# Refining a helical minibinder against a DUF632 domain

The target is a DUF632 domain-containing protein from the adzuki bean, Phaseolus angularis, and the sequence used may represent just one domain. Its binding site is a largely helical surface, with aromatic and aliphatic side chains interspersed among charged ones.

Target sequence: MEEYIEEQEERWRSLEFGERHHALIKQMKDHIAMQEEAVKHWKGSFSQLAMLANRAIEDIPKMVLDAEATTHFCNPPPEIMLFINHCKWLVGEMKAFIARVRK

The starting binder has 82 residues in three helices: MEFDLEKFFKEIMEKAEKSDKDEAILTLFAGQYILLYELSKALIEYYNESDPEEREKKFKEIKMILEFLREISKEIEKKIKQ

Here is the predicted structure of the unmutated complex.
């Protein structure tokens, strides 16, 4: 989580402000497109739910960073920062759960 | 069809209640993942919306998504402690 955040901040600093706007929206749309099929299958079996959790571990950090980036451009509800900070715990719990059930 | 946020939250909580501990936790994880997907879509729309009335509607939608994310996180924490 922290390493991904630092990498994204470095990338954003290297772009002009107008390019950052376009790049953020494109990045968010790309992440959303990667999730679109998966979100249709949450009512499934234990095995399908476990597969979703594996995808969530990969995708949630990216989407949280996207959400944080929007705070610089559009002033969403301030509660978003509390949830962003909480997601480090959430991904950690997902990883711990998956490690436990694989054993 | 438009995503019904309240209905989805109710369905997630109901499925988690009917499931054993591990399946309940996985169901709640799926709830978080799906709500973040919806949050991202709402943020893009909010970012691009110039009409004050429509921006206010989207702001409230984002706030509601965040409230449901918080409630699901509380339930995850509870289930882990069981």
């Amino acid at each position: 989580m922290e390493e991904y955040i630092e990498e994204q901040e470095e990338r954003w600093r290297s772009l002009e402000f107008g390019e950052r706007h376009h790049a953020l929206i494109k990045q968010m749309k790309d992440h959303i497109a990667m999730q679109e099929e998966a979100v249709k299958h949450w009512k499934g079996s234990f095995s399908q739910l476990a597969m979703l959790a594996n995808r969530a571990i990969e995708d949630i950090p990216k989407m949280v960073l996207d959400a944080e980036a929007t705070t610089h451009f559009c002033n969403p509800p301030p509660e978003i920062m509390l949830f962003i900070n909480h997601c480090k715990w959430l991904v950690g719990e997902m990883k711990a759960f998956i490690a436990r059930v694989r054993k | 069809m438009e995503f019904d946020l309240e209905k989805f939250f109710k369905e997630i909580m109901e499925k988690a209640e009917k499931s054993d501990k591990d399946e309940a936790i996985l169901t709640l994880f799926a709830g978080q993942y799906i709500l973040l997907y919806e949050l991202s879509k709402a943020l893009i729309e909010y970012y691009n919306e110039s009409d004050p009335e429509e921006r206010e509607k989207k702001f409230k939608e984002i706030k509601m998504i965040l409230e449901f994310l918080r409630e699901i996180s509380k339930e995850i924490e509870k289930k882990i402690k069981q």

All structures and outcomes here come from computation, and no affinity has been measured. Each variant is compared with the working design, the best so far. Mutations always refer to the binder.

## D22A

Binder D22, on helix 2, lies against target F46 and F97 and forms a salt bridge with target R100. Replacing it with alanine is predicted to impair binding. A22 only grazes the aromatic rings and cannot pair with the arginine, which probably explains the loss. The working design keeps D22.

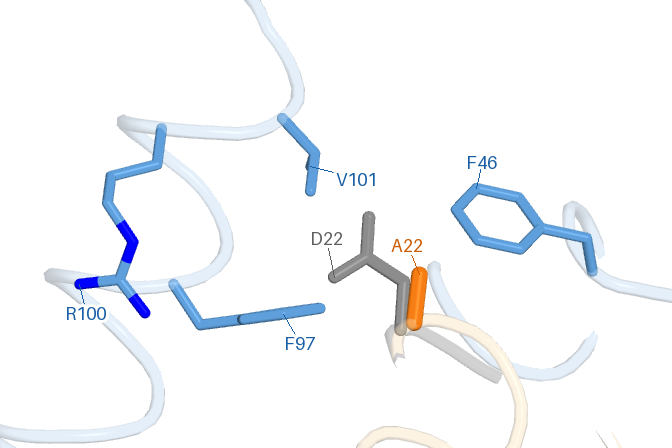
D22A beside target F46, F97 and R100, with the old side chain gray, the new one orange and target residues blue. Throughout, dashed lines are the polar contacts of just the one model drawn; the description keeps to bonds found in a majority of the models.

## F59Y

On binder helix 3, F59 rests on target P76 and P77. Adding a hydroxyl leaves predicted affinity about the same. Y59 trades the prolines for packing and a hydrogen bond with target E79, apparently an even exchange. Phenylalanine stays.

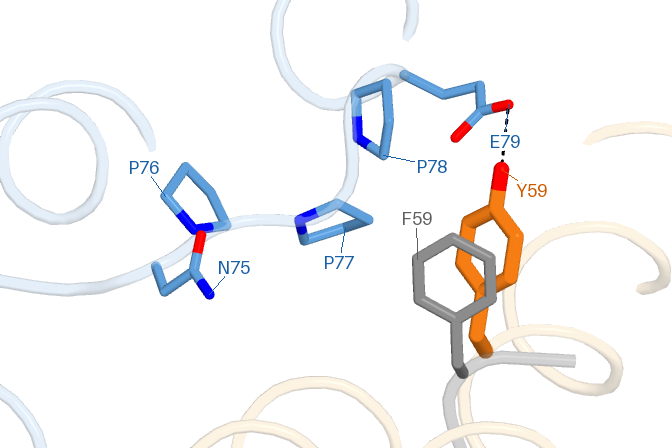
F59Y with target P76, P77 and E79.

## I12V

Binder I12, on helix 1, packs against W42 in a target loop. Valine, one carbon smaller, is favored by the calculation, and this variant becomes the working design.

V12 still touches the tryptophan, but the pose shifts. Binder T27 now reaches target W42, and binder Q32 hydrogen-bonds to target H86, while some contacts of binder Y33 and Y37 disappear. The benefit may come from this reseating more than from valine's own contact.

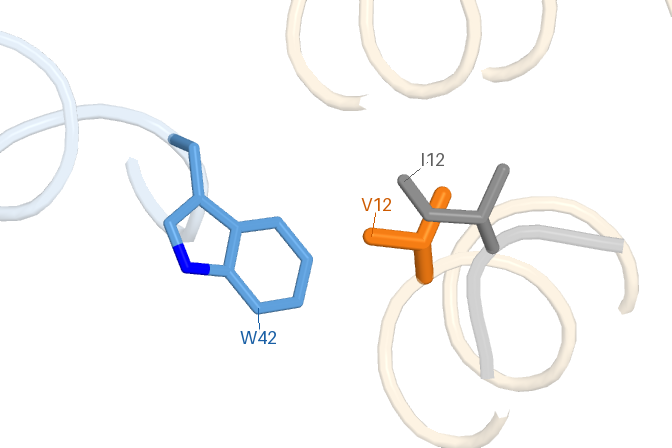
I12V next to target W42.

## L43I

Binder L43, on helix 2, touches target I80 and F83. The variant carrying its isomer, isoleucine, is expected to be a weaker binder. I43 holds on to target I80 but misses F83. Branching nearer the backbone seems to spoil the fit even though hydrophobicity is preserved, so leucine is retained.

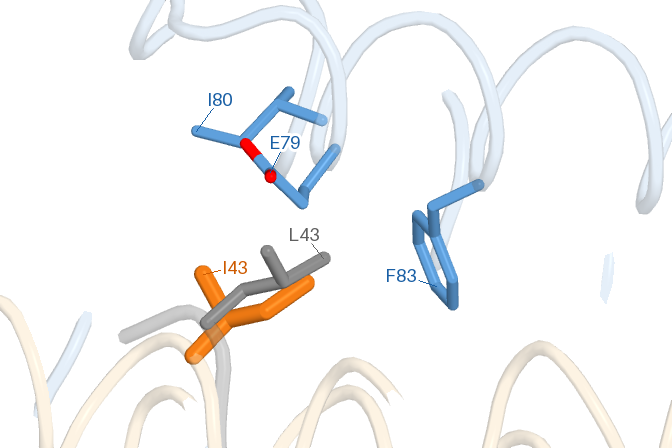
L43I with target I80 and F83.

## E11Q

E11 on binder helix 1 lies against target W42 and makes a salt bridge with target K43. With neutral glutamine in its place, predicted affinity is lower. Q11 preserves the tryptophan contact but loses the salt bridge, suggesting that negative charge is useful near this loop. The mutation is dropped.

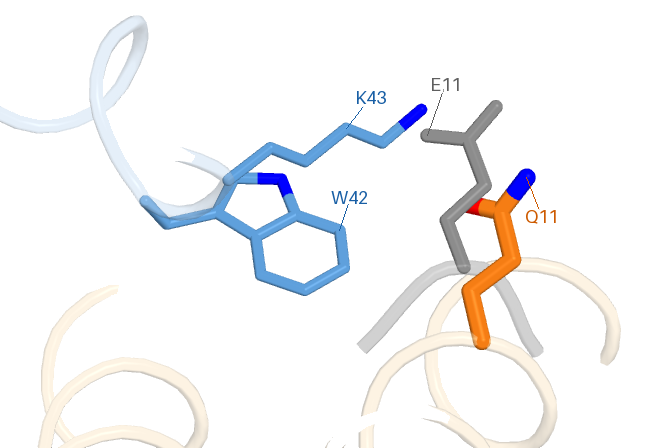
E11Q beside target W42 and K43.

## L5V, Y37V and I80K

Binder L5, on helix 1, has no persistent target contact. Y37, on helix 2, packs against target H31, M34, Q35 and M63 and hydrogen-bonds to target D59. Binder I80, on helix 3, just brushes target E93. Together, the three mutations are predicted to improve binding, and all are carried forward.

V5 remains away from the target. V37 keeps target H31, Q35 and M63 but gives up M34 and the hydrogen bond, while K80 forms a salt bridge with target E93. The new charge pair is a plausible contributor, as is reduced bulk at position 37, but this variant cannot separate them.

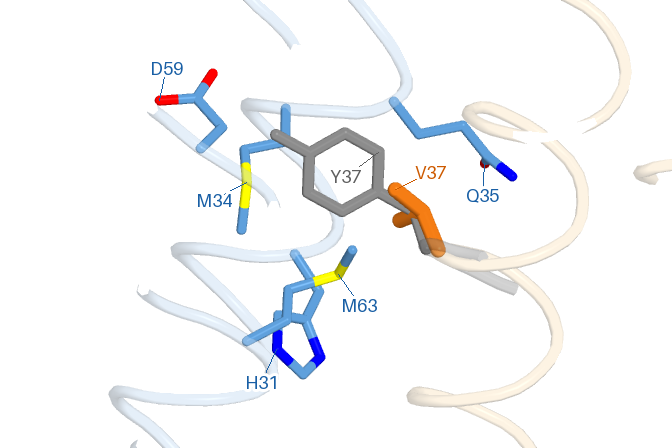
Y37V among target H31, M34, Q35, D59 and M63.

## L36M

In the middle of binder helix 2, L36 sits against target F83, H86 and C87. Methionine here is strongly disfavored by the calculation, and leucine stays.

M36 keeps those neighbors and also reaches target I60 and L90, so the contacts do not explain the result. Leucine's compact shape may suit the space better than a longer, flexible chain. Touching more residues does not by itself improve a design.

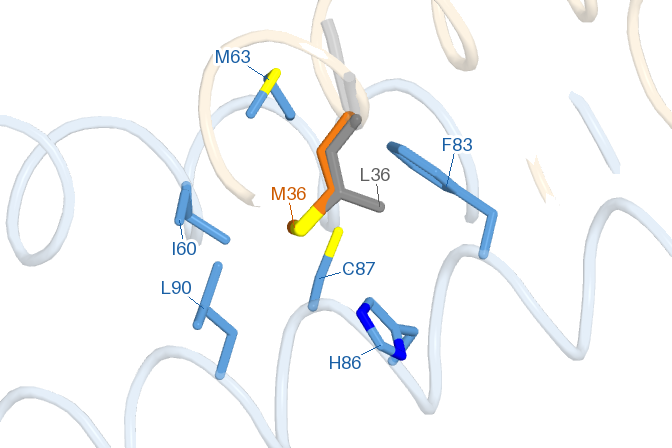
L36M with target I60, F83, H86, C87 and L90.

## K15N, Y33A and S40G

Binder K15, on helix 1, packs against target W42 and K43 and hydrogen-bonds to the backbone of target G44. On helix 2, Y33 contacts target A38, L52, A56, D59 and I60, with a hydrogen bond to D59. Binder S40 hydrogen-bonds to target H31 and touches F83. The combined variant is expected to be a much weaker binder and is discarded.

It cannot be placed reliably on the target, so its contacts are unknown. All three side chains shrink, and glycine also tends to destabilize helices. Any or all of these changes could be responsible.

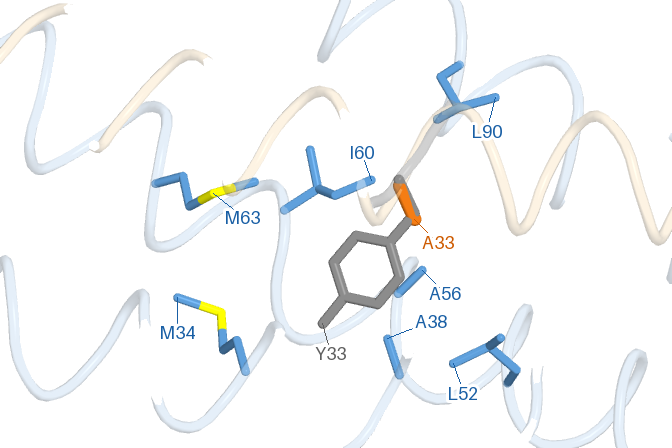
Y33A, with the variant overlaid on the earlier design's pose, near target A38, L52, A56 and I60.

## E38Q

Binder E38, on helix 2, hydrogen-bonds to target Q35. Removing its charge makes little difference to predicted binding. Q38 bonds to target E36 instead, so one polar contact seems to substitute for another. The working design is unchanged.

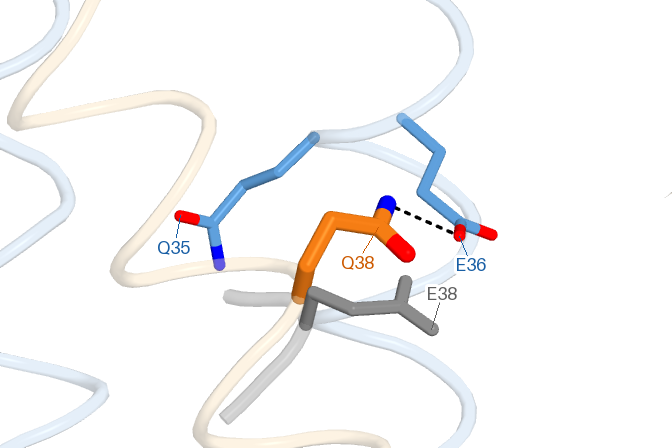
E38Q with target Q35 and E36.

## E11D

In the current model, binder E11 touches target W42 without a steady salt bridge. Shortening it to aspartate is roughly neutral in the calculation. D11 still meets the tryptophan. Taken with E11Q, this suggests that charge matters more than length here. Glutamate remains.

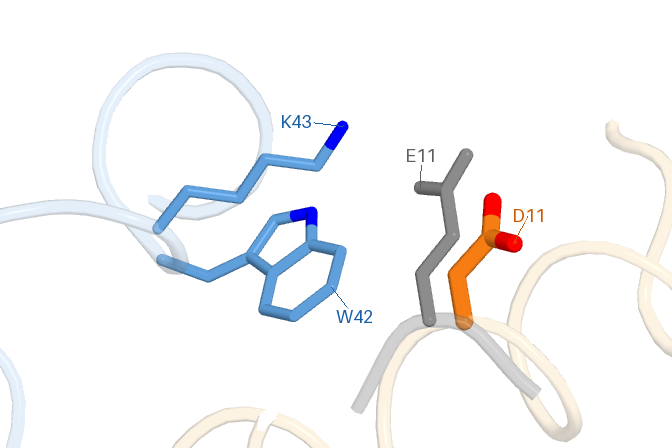
E11D beside target W42 and K43.

## V37I

Binder V37 packs against target H31, Q35 and M63. Enlarging it to isoleucine is expected to enhance affinity, and the mutation joins the working design.

I37 keeps these contacts and recovers target M34, which the earlier tyrosine also touched. The extra carbon probably fills space left by valine, adding nonpolar packing without the bulk of a ring.

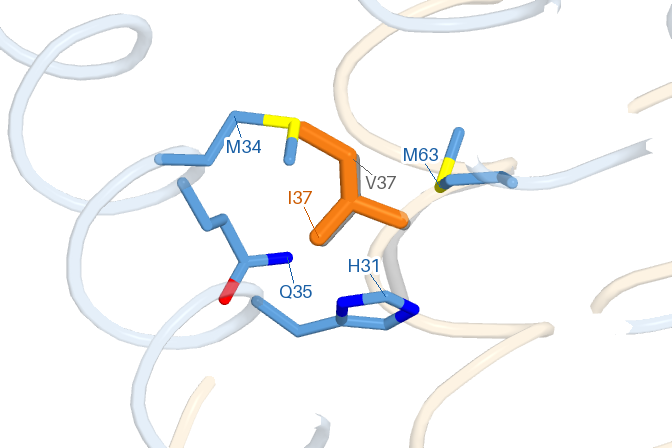
V37I among target H31, M34, Q35 and M63.

## Y33K

Binder Y33 now lies among target M34, A38, A56, D59 and I60, still hydrogen-bonded to D59. With lysine there, predicted affinity is far lower, so tyrosine is kept.

The variant has no dependable binding pose. Lysine could in principle pair with the aspartate, but it would put a charge in mostly nonpolar surroundings and remove the ring's broad packing surface. A need for that ring would also fit the earlier variant containing Y33A.

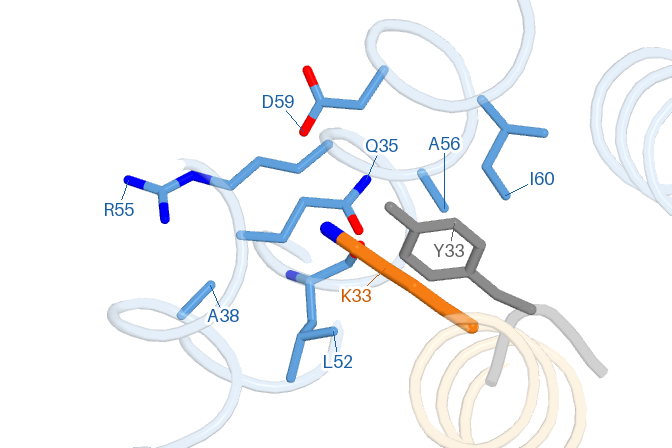
Y33K near target A38, A56, D59 and I60.

## F29Y

F29 on binder helix 2 covers target L90, E93, M94 and F97. The calculation shows no clear preference between it and tyrosine. Y29 retains the packing and adds hydrogen bonds to the side chain and backbone of target E93, while binder E11 loses its salt bridge to target K43. The new bonds may only offset that loss or the cost of taking the hydroxyl out of water. F29 stays.

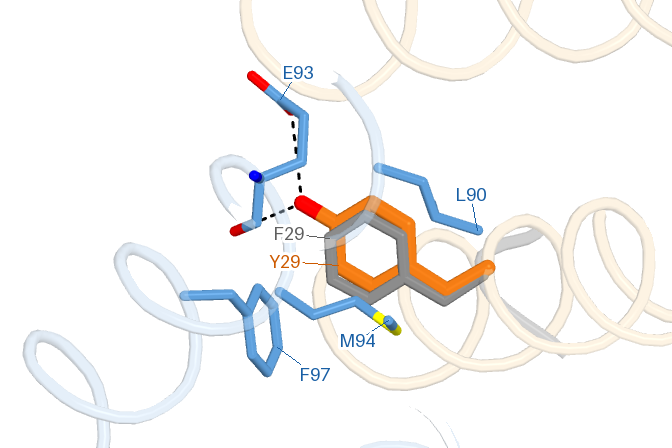
F29Y with target L90, E93, M94 and F97.

## L43D, E54I and L69M

Binder L43 packs against target I80 and F83. On binder helix 3, E54 makes no lasting target contact, and L69 rests on target H86. These mutations together are expected to reduce affinity, and none is adopted.

D43 scarcely reaches target I80, M69 only skims target H86, and I54 stays clear of the target. Binder Q32 and L36 also lose their packing on H86. Aspartate suits a hydrophobic patch poorly, and L43I already showed this position to be sensitive, but the other mutations may share the responsibility.

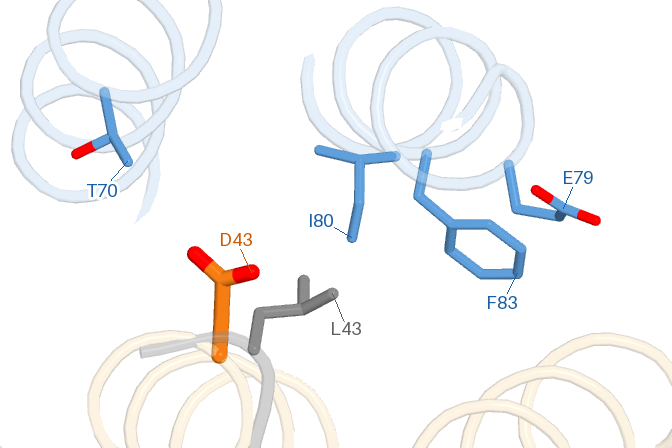
L43D near target I80 and F83.

## L36W, I44S and Y47L

Along binder helix 2, L36 contacts target F83, H86 and C87, I44 contacts target Q27 and M28, and Y47 contacts target P77 and I80. This combination is predicted to impair binding severely and is set aside.

W36 keeps target F83 and C87 but exchanges H86 for M28 and M63. S44 moves to target K29 and L47 to target H22, while binder I37 loses target M63. The bulky tryptophan may displace the helix, consistent with the shape preference suggested by L36M, although the two smaller replacements could also matter.

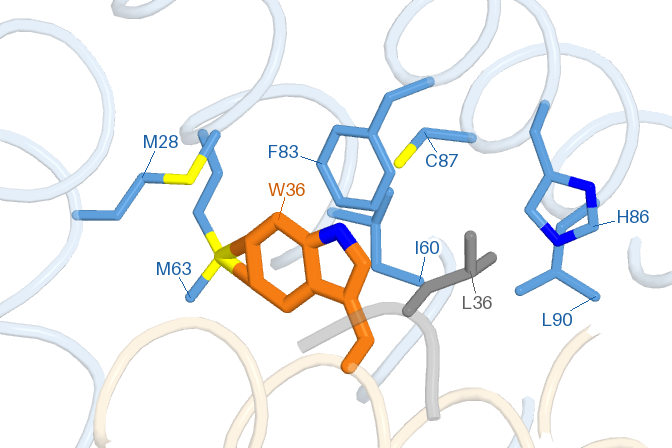
L36W among target M28, M63, F83, H86 and C87.

## S50P

Binder S50 sits in the loop between helices 2 and 3, with no stable target contact. Proline leaves predicted affinity essentially unchanged. P50 touches target L15, but this peripheral contact appears to add little, and serine is retained.

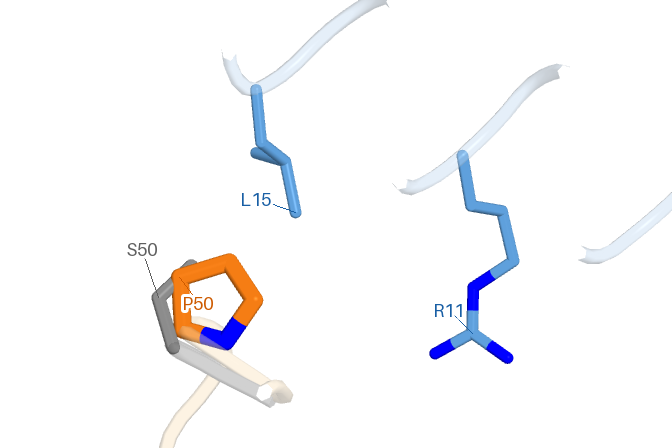
S50P near target R11 and L15.

## The resulting design

The best design overall is the one obtained with V37I. It carries L5V, I12V, Y37I and I80K relative to the start. Its modelled interface is confident, and it is expected to be a much stronger binder than the starting design.

Final sequence: MEFDVEKFFKEVMEKAEKSDKDEAILTLFAGQYILLIELSKALIEYYNESDPEEREKKFKEIKMILEFLREISKEIEKKKKQ

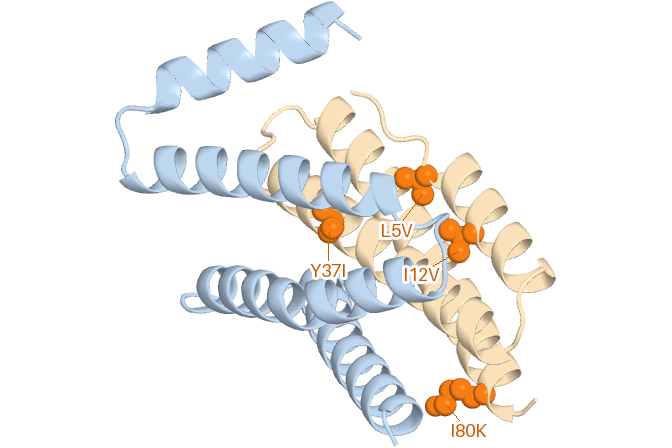
The whole final complex, with the target pale blue, the binder pale orange and side chains that differ from the start as orange spheres.

## What this target wants from a binder

The predictions favor a closely fitted, mostly hydrophobic face on binder helix 2. Position 33 prefers tyrosine, which combines packing with a hydrogen bond to target D59. Positions 36 and 43 prefer leucine against target F83, and position 37 prefers isoleucine to valine beside target M34 and M63. Either phenylalanine or tyrosine serves at position 29, near target F97.

On helix 1, the calculation favors valine at position 12 against target W42 and an acidic residue at position 11 near target K43. Elsewhere it favors aspartate at position 22, facing target R100. Lysine at position 80 complements target E93, though its contribution was never isolated.

The predictions argue against removing the negative charges at positions 11 and 22, replacing the ring at 33, or reshaping the leucines at 36 and 43, even conservatively. Positions 38, 50 and 59 tolerate the changes tried, but their new contacts bring no predicted gain.